# Changing an antibody Fv against a fungal CFEM domain protein

The target is an extracellular membrane protein containing a CFEM domain, from Basidiobolus meristosporus CBS 931.73. Its modelled binding site is mostly helical, with hydrophobic side chains bordered by polar and charged ones.

Target sequence: MKYFAAKSLASLAVALAVSASEYFPFKYPTPCITECSVKAGQELMAHYTQDSSSPYFMESLGLLCDSENPDQVSFMVKSAECIFDQCDGIADISKLMALEGQICQWYAKHKSD

Starting Fv: VH: EVQLVESGGGLVQPGGSLRLSCAASGFTFSDFWMNWVRQAPGKGLEWVGQIIPLPGAVTTHYAESVKGRFTISRDDSKNSLYLQMNSLKTEDTAVYYCARAKGIGDPGIDYWGQGTTVTVSS VL: DIVMTQTPLSLSVTPGQPASISCKSSQSVVDSGGINYLNWVLQKPGQSPQRLIYEASNRDSGVPDRFSGSGSGTDFTLKISRVEAEDVGVYYCMQSLKGYTFGQGTKLEIK

Here is the predicted structure of the unmutated complex.
Amino acid sequence: MKYFAAKSLASLAVALAVSASEYFPFKYPTPCITECSVKAGQELMAHYTQDSSSPYFMESLGLLCDSENPDQVSFMVKSAECIFDQCDGIADISKLMALEGQICQWYAKHKSD
Amino acid sequence: EVQLVESGGGLVQPGGSLRLSCAASGFTFSDFWMNWVRQAPGKGLEWVGQIIPLPGAVTTHYAESVKGRFTISRDDSKNSLYLQMNSLKTEDTAVYYCARAKGIGDPGIDYWGQGTTVTVSS
Amino acid sequence: DIVMTQTPLSLSVTPGQPASISCKSSQSVVDSGGINYLNWVLQKPGQSPQRLIYEASNRDSGVPDRFSGSGSGTDFTLKISRVEAEDVGVYYCMQSLKGYTFGQGTKLEIK
């Protein structure tokens, strides 16, 4: 488990870390939108996170992007209702939906990583 | 060519119910946010409510004056928008317009139908 | 609700002369990114409404360049540089930030 095994594990760990943390290029448009999405996610998923370095990150994105996830509809509705009530209403929902389209394209390309 | 054609308007007594329909064509209906906007005789425009498409679902928002009485729905397989109006009042008398919004990138209303007239009167 | 107030409520203009309509909102219609969610809509006699301007100053497709919008925050203006007979109708401002609310309308007539 010395030098050669460490190289193999380090290469695998670096590749996974780089794939998960360095290639997620999106930021949510406002703190208010972020708070609404996090609240919705935490109500539906015990380890929900928007931290791209977390081992739960891809599962958390699946809540938004996986059409076979049974909680997807609830997540989207809870998020939209919170944003309408607490943020800049229709305008913020418009911005978020544009971003989510891009996020889910990214998710589709990376979900088997 | 984009078309929005409203129907189902008519005369109804106070406390009654009416269901409006809007048939859409010339665009991908499932991608667009849909609205109802009304205009009382000789008056200005008043937003009634909005329905936003989500994957496998919708979210709806209403003007305070109609909350709890009106329900917006859509059937994307039929390119159709609906407005169920219950507990109607004389102040609900108006021309009702079906109105679309691109939504993403442009939340404003960009196309309006011809309208259908609702008269609430004894 | 965000209340939209238009002035004047009626305007009579000689063809070829300019026209100006003011719209004031009770709250800012600017989002955190600096975009003004202010629209201008025209309803010609006997017709459905049609959009002219979005985001305070952007003309919608097919709208003549004699129409221009300006302003920010709570104070907005629609200008017609040279009024034509086809411009008659009722002009509404509308905010699209938090739901939609419309001004009372400004009736433009040719004198």
């Amino acid at each position: 488990m010395k030098y050669f095994a460490a190289k193999s594990l380090a290469s695998l760990a670096v590749a996974l870390a780089v794939s998960a943390s360095e290639y997620f290029p999106f930021k949510y448009p406002t703190p208010c939108i972020t708070e609404c999405s996090v609240k919705a996610g935490q109500e539906l998923m015990a380890h929900y996170t928007q931290d791209s370095s977390s081992p739960y990150f891809m599962e958390s994105l699946g809540l938004l992007c996986d059409s076979e996830n049974p909680d997807q509809v609830s997540f989207m509705v809870k998020s939209a209702e919170c944003i309408f009530d607490q943020c800049d209403g229709i305008a913020d929902i418009s911005k978020l939906m544009a971003l989510e389209g891009q996020i889910c394209q990214w998710y589709a390309k990376h979900k088997s990583d | 060519e984009v078309q929005l054609v409203e129907s189902g308007g008519g005369l109804v007594q106070p406390g009654g119910s009416l269901r409006l329909s809007c048939a859409a064509s010339g665009f991908t209906f499932s991608d667009f946010w849909m609205n109802w906007v009304r205009q009382a005789p000789g008056k200005g425009l008043e937003w009634v409510g909005q329905i936003i498409p989500l994957p496998g679902a919708v979210t709806t928002h209403y003007a305070e004056s109609v909350k709890g009485r009106f329900t917006i729905s859509r059937d994307d397989s039929k390119n159709s928008l609906y407005l169920q109006m219950n507990s109607l009042k004389t102040e609900d008398t108006a021309v009702y317009y079906c109105a679309r919004a691109k939504g993403i990138g442009d939340p404003g209303i960009d196309y309006w139908g011809q309208g259908t007239t609702v008269t609430v009167s004894s | 609700d965000i209340v939209m107030t238009q002035t004047p409520l009626s305007l009579s203009v000689t063809p070829g002369q300019p026209a100006s309509i003011s719209c004031k909102s009770s709250q800012s219609v600017v989002d955190s990114g600096g975009i003004n969610y202010l629209n201008w809509v025209l309803q010609k006699p006997g017709q459905s409404p049609q959009r002219l301007i979005y985001e305070a100053s952007n003309r919608d497709s097919g709208v003549p360049d004699r129409f221009s919008g300006s302003g920010s925050g709570t104070d907005f203006t629609l200008k017609i540089s040279r009024v034509e007979a086809e411009d008659v109708g009722v002009y509404y401002c509308m905010q699209s930030l938090k739901g939609y609310t419309f001004g009372q309308g400004t009736k433009l007539e040719i004198k």

All structures and outcomes are computed rather than measured, with binding judged from the interfaces of predicted complexes. HC and LC mark the binder's heavy and light chains, and unprefixed residues belong to the target. Numbering runs sequentially along each chain.

Initially, HC Trp33, HC Ile52 and HC Ile104 together cover target Ile90, Ile93, Ser94, Met97 and Ala98. LC Leu97 makes backbone hydrogen bonds with Ile90 and Ala91, and LC Asp31 pairs with Lys95.

## Step 1: HC Val58Thr, LC Val30Leu

Benchmarked against the starting design, the HC Val58Thr and LC Val30Leu variant ranks about equally for predicted binding. Either residue at HC 58 only grazes Val77, and LC 30 never holds a contact, so these positions probably contribute little. The start remains the working design.

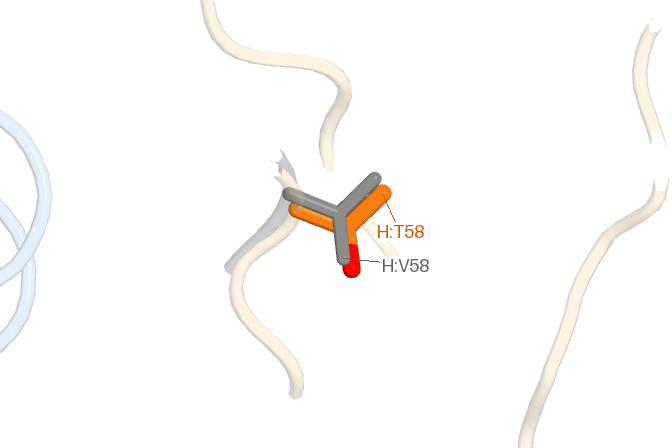
HC Val58Thr has no target residue near enough to draw; close-ups show old side chains in gray, new ones in orange and target residues in blue. Each close-up shows one of several predicted models, with close polar atoms joined by dashes; only those that persist from model to model count as bonds in the text.

## Step 2: LC Tyr100Arg

For predicted binding to the target, LC Tyr100Arg is beneficial. This CDR-L3 position rests against Ile90 before and after, plausibly through arginine's hydrocarbon stem once the ring is gone. Elsewhere, HC Trp33 loses Ile90 and HC Gly105 loses its backbone hydrogen bond to Ser94, so the contacts do not explain the gain. The change is kept.

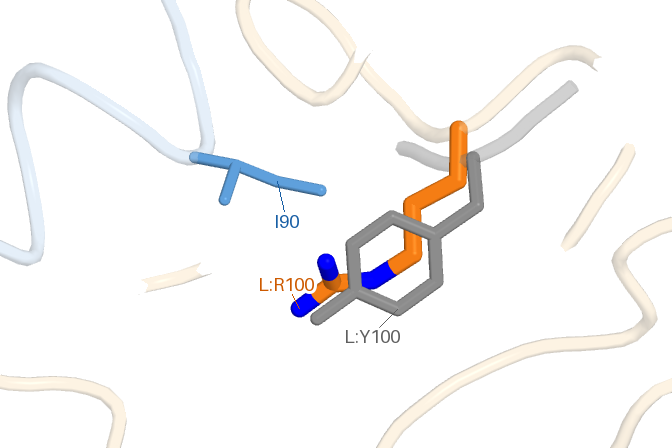
LC Tyr100Arg beside target Ile90.

## Step 3: HC Ile104Trp

It seems that HC Ile104Trp, placed in the working design, is highly unfavorable to predicted binding. The CDR-H3 isoleucine lies against Met97 and Ala98, whereas the tryptophan variant cannot be placed reliably. The indole is probably too bulky for this spot, and isoleucine stays.

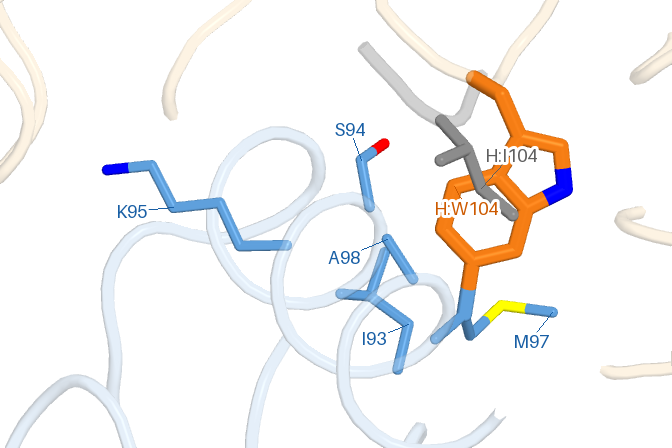
HC Ile104Trp with target Ile93, Ser94, Lys95, Met97 and Ala98.

## Step 4: HC Gly56Arg, LC Gly33Asp

The model says HC Gly56Arg with LC Gly33Asp strengthens the interface. In CDR-H2, where glycine only brushes Val73, arginine lies along Ser67 and Val73 and hydrogen-bonds to Gln72 and the Ser67 backbone. In CDR-L1, aspartate gives a previously idle position a salt bridge to Lys95.

Either addition could account for the gain, which comes although HC Gln50 loses Ile90 and LC Asp31 now sits near the like charges of Asp88 and Asp92. Both changes are carried forward.

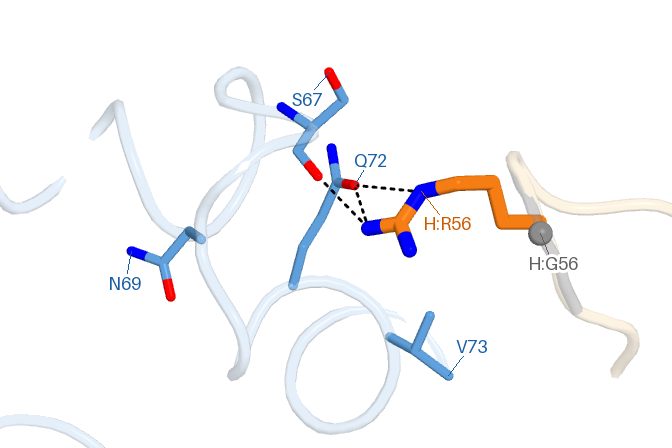
HC Gly56Arg with target Ser67, Asn69, Gln72 and Val73.

## Step 5: HC Pro107Val, LC Tyr37Arg

With HC Pro107Val and LC Tyr37Arg, predicted affinity is seemingly about the same as the working design's. HC 107 trades Ser94 for Ile90, a natural partner for valine. LC 37 keeps only a glancing contact with Ala91, and LC Asp33 loses its salt bridge. Gains and losses may cancel, and the pair is not adopted.

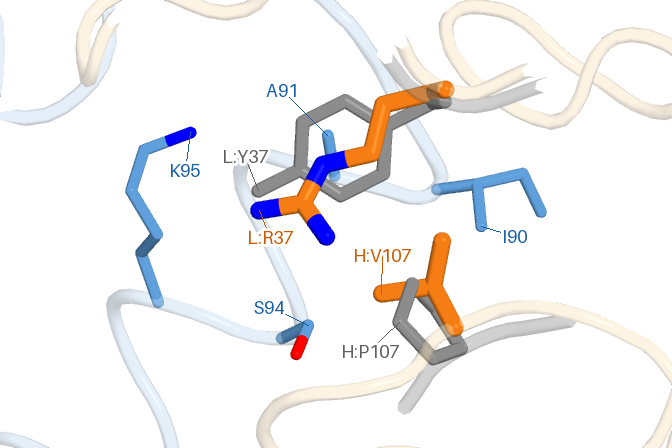
HC Pro107Val and LC Tyr37Arg with target Ile90, Ala91, Ser94 and Lys95.

## Step 6: HC Trp33Lys, HC Arg56Leu, HC Ile104Val, LC Asp33Glu

What HC Trp33Lys, HC Arg56Leu, HC Ile104Val and LC Asp33Glu do to predicted binding is reduce it sharply. In CDR-H1, lysine hydrogen-bonds to Ser94 but gives up tryptophan's cover of Ile93 and Met97. HC Leu56 loses arginine's hydrogen bonds, LC Glu33 merely skims Lys95, and HC Val104 retains Met97 and Ala98.

Hydrophobic and polar losses probably add up, though no single change can be blamed. All are discarded.

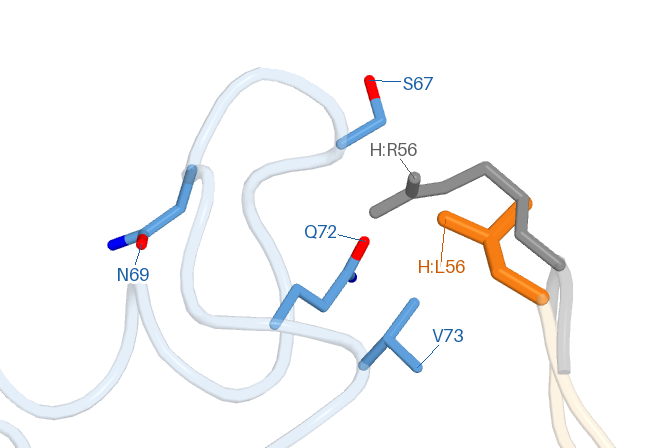
HC Arg56Leu with target Ser67, Asn69, Gln72 and Val73.

## Step 7: HC Gly103His, HC Pro107His

Benchmarked against the working design, the HC Gly103His and HC Pro107His variant ranks far lower for predicted binding. HC 103 keeps its backbone hydrogen bond to Ser94, and HC His107 adds a bond to that serine. However, HC Ile104 leaves Met97 and HC Trp47 leaves Phe84. The two rings may crowd CDR-H3 at the expense of hydrophobic contact. Neither is kept.

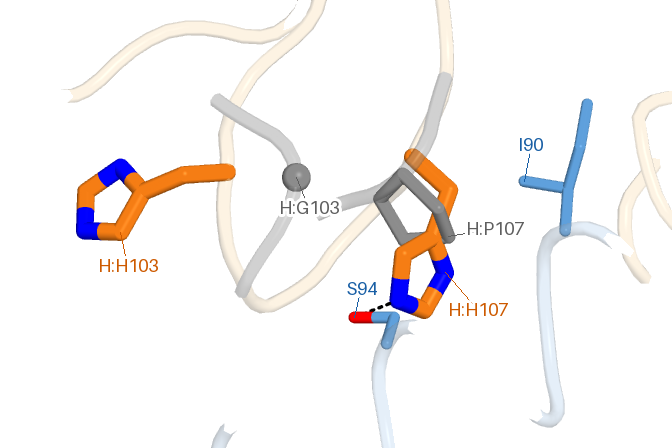
HC Gly103His and HC Pro107His with target Ile90 and Ser94.

## Step 8: LC Tyr37Arg

For predicted binding, LC Tyr37Arg alone is very harmful. The contact with Ala91 disappears, the binder shifts, and HC Trp33 comes away from Ile93, Ser94 and Met97. A flexible cation seems a poor substitute for the ring here. The same change is tolerated in step 5, suggesting that HC Val107 compensates there. Tyrosine stays.

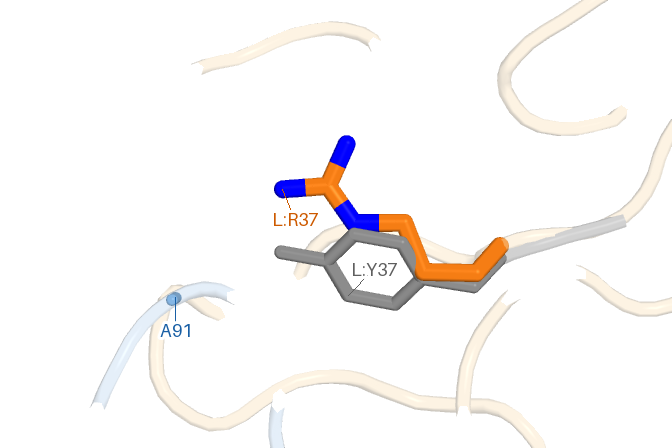
LC Tyr37Arg near target Ala91, with the old binder laid onto the new pose.

## Step 9: LC Tyr37Arg, LC Gly99Gln

It seems that LC Tyr37Arg with LC Gly99Gln is strongly unfavorable to modelled binding. LC 37 again loses Ala91, the pose moves, and HC Trp33 loses the same partners. LC 99 exchanges faint contacts with Phe84 and Ile90 for one with Asp85. The resemblance to step 8 points to the arginine, and the working design stands.

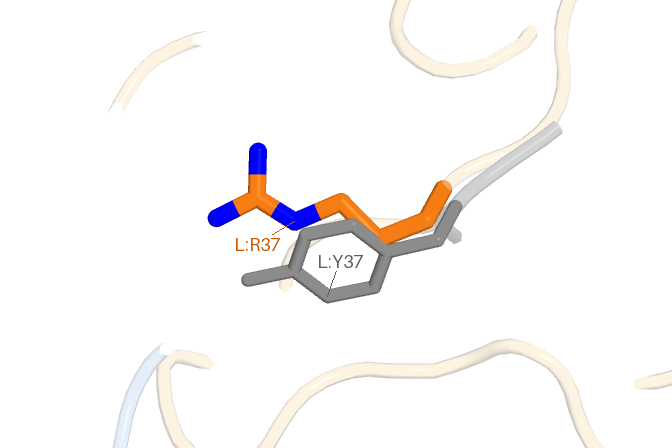
LC Tyr37Arg, with the old binder laid onto the new pose and no target residue near enough to draw.

## Step 10: HC Pro55Gly, HC Pro107Val, LC Val29Ile, LC Gly99Gln

The model says HC Pro55Gly, HC Pro107Val, LC Val29Ile and LC Gly99Gln together strengthen the interface. HC 107 again moves from Ser94 to Ile90, and LC Gln99 settles against Phe84, which glycine hardly reaches. HC 55 gives up Met76, while LC 29 still has no lasting contact.

Elsewhere, HC Gln50 regains Ile90, LC Lys98 forms a backbone hydrogen bond with it, and HC Leu54 reaches Met97, although HC Trp47 loses Phe84. Closer enclosure of Ile90 is a plausible reason, but the credit belongs to the group. All four enter the working design.

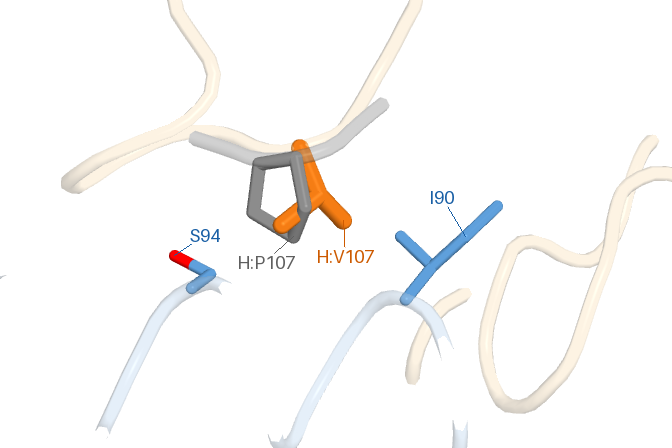
HC Pro107Val with target Ile90 and Ser94.

## Step 11: HC Ala57Val, HC Gly105Asn, LC Asp33Trp, LC Lys98Pro

With HC Ala57Val, HC Gly105Asn, LC Asp33Trp and LC Lys98Pro, predicted affinity is seemingly far lower. No dependable pose emerges, so the new contacts are unknown. Tryptophan cannot reproduce the salt bridge to Lys95, proline may distort the backbone that bonds to Ile90, and the larger HC residues may crowd Val73 and Ser94. The set is dropped.

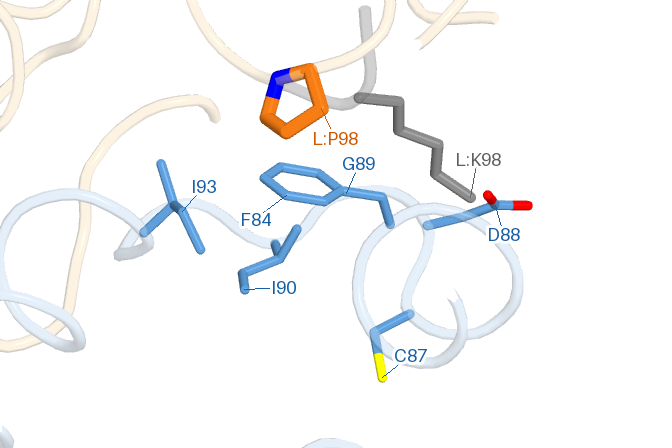
LC Lys98Pro with target Phe84, Cys87, Asp88, Gly89, Ile90 and Ile93.

## Step 12: HC Trp33Phe, LC Asp31Arg

What HC Trp33Phe and LC Asp31Arg do to predicted binding is reduce it. LC Arg31 forms salt bridges with Asp88 and Asp92, but now meets Lys95 as a like charge. HC Phe33 keeps Met97 and gains Ile90 while losing Ile93 and Ser94, and CDR-H2 loses Met97 and Ala80. The new charge pairs may not repay the thinner hydrophobic cover. Neither change is retained.

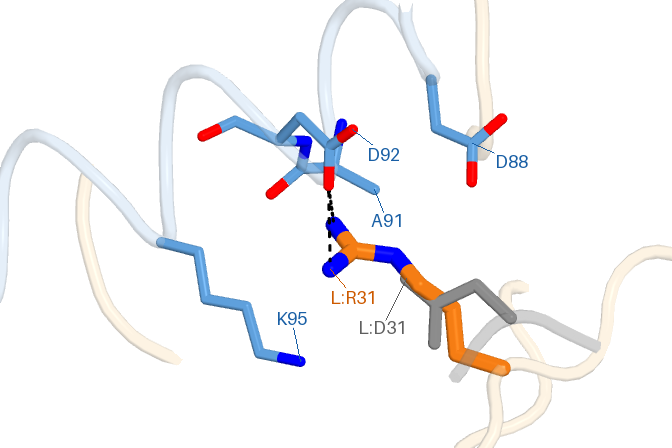
LC Asp31Arg with target Asp88, Ala91, Asp92 and Lys95.

## Step 13: HC Ile52Trp, LC Ser96Met

Benchmarked against the working design, the HC Ile52Trp and LC Ser96Met variant ranks lower for predicted binding. HC 52 adds Phe84 to its contacts with Ile93 and Met97, and LC 96 closes on Ile90. Yet HC Gln50, HC Leu54 and HC Thr59 lose Ile90, Val77 and Ala80, respectively. The added bulk may displace its neighbors, and both changes are set aside.

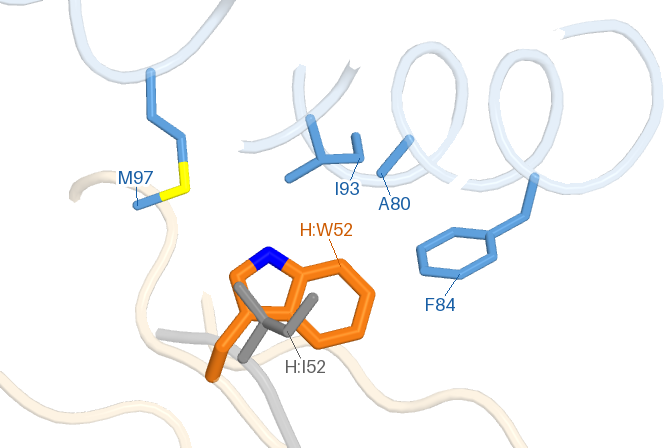
HC Ile52Trp with target Ala80, Phe84, Ile93 and Met97.

## Step 14: HC Arg56Lys, HC Val58Ala, HC Ile104Leu, LC Tyr37Ser

For predicted binding, combining HC Arg56Lys, HC Val58Ala, HC Ile104Leu and LC Tyr37Ser is essentially inconsequential. HC Leu104 preserves contact with Met97 and Ala98, and HC 58 still just grazes Val77. HC Lys56 loses the hydrogen bond to Ser67, and LC Ser37 loses Ala91. In possible compensation, LC Asp31 lies against Lys95, clear of Asp88 and Asp92. The working design is unchanged.

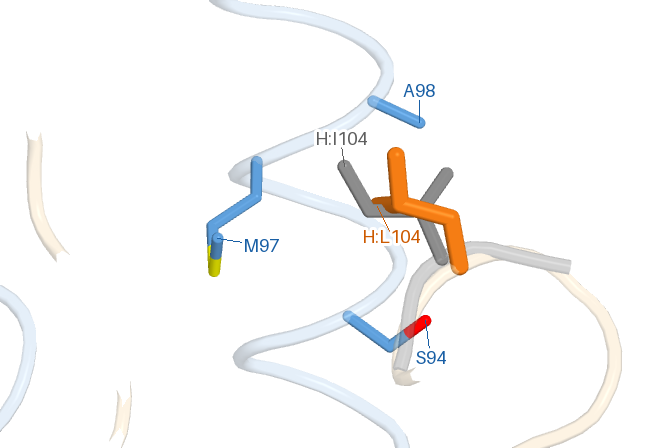
HC Ile104Leu with target Ser94, Met97 and Ala98.

## Step 15: HC Thr59Arg, HC Ile104Lys

It seems that HC Thr59Arg with HC Ile104Lys is very unfavorable to predicted binding. HC 59 turns its hydrogen bond with Glu81 into a salt bridge but loses Ala80. HC Lys104 still reaches Met97 and Ala98, bringing a charge to a nonpolar patch. HC Ile52 also loses Ile93, and HC Leu54 loses Val77. Disturbed hydrophobic contact probably outweighs the salt bridge, and both changes are rejected.

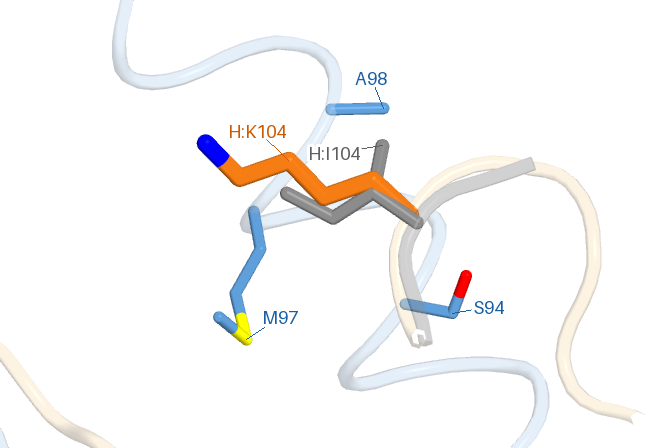
HC Ile104Lys with target Ser94, Met97 and Ala98.

## The resulting design

The best design comes from step 10. It carries HC Pro55Gly, HC Gly56Arg, HC Pro107Val, LC Val29Ile, LC Gly33Asp, LC Gly99Gln and LC Tyr100Arg. Its predicted binding is far better than the start's, and its interface is modelled with confidence.

Final Fv: VH: EVQLVESGGGLVQPGGSLRLSCAASGFTFSDFWMNWVRQAPGKGLEWVGQIIPLGRAVTTHYAESVKGRFTISRDDSKNSLYLQMNSLKTEDTAVYYCARAKGIGDVGIDYWGQGTTVTVSS VL: DIVMTQTPLSLSVTPGQPASISCKSSQSIVDSDGINYLNWVLQKPGQSPQRLIYEASNRDSGVPDRFSGSGSGTDFTLKISRVEAEDVGVYYCMQSLKQRTFGQGTKLEIK

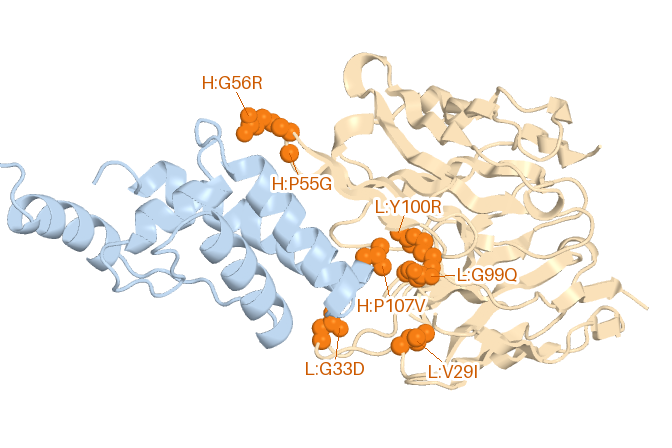
The final complex, with the target pale blue, the binder pale orange and side chains that differ from the start as orange spheres.

## What this target wants

The predictions favor hydrophobic cover of target Ile93, Met97 and Ala98, using tryptophan at HC 33, isoleucine at HC 52, and isoleucine or perhaps leucine at HC 104. They favor surrounding Ile90 with HC Gln50, HC Val107 and LC Arg100, the only gain traced to a single change. The CDR-L3 backbone bonds to Ile90 and Ala91, while LC Gln99 meets Phe84.

At the rim, the favored design offers arginine at HC 56 to the Ser67 backbone, threonine at HC 59 to Ala80 and Glu81, and aspartates at LC 31 and LC 33 to Lys95.

The predictions disfavor tryptophan at HC 104, and arginine at LC 37 without HC Val107. Combined changes also argue, less specifically, against extra bulk or charge at the heavy chain's hydrophobic contacts. A new salt bridge or hydrogen bond looks most useful when the cover of Ile93 and Met97 survives.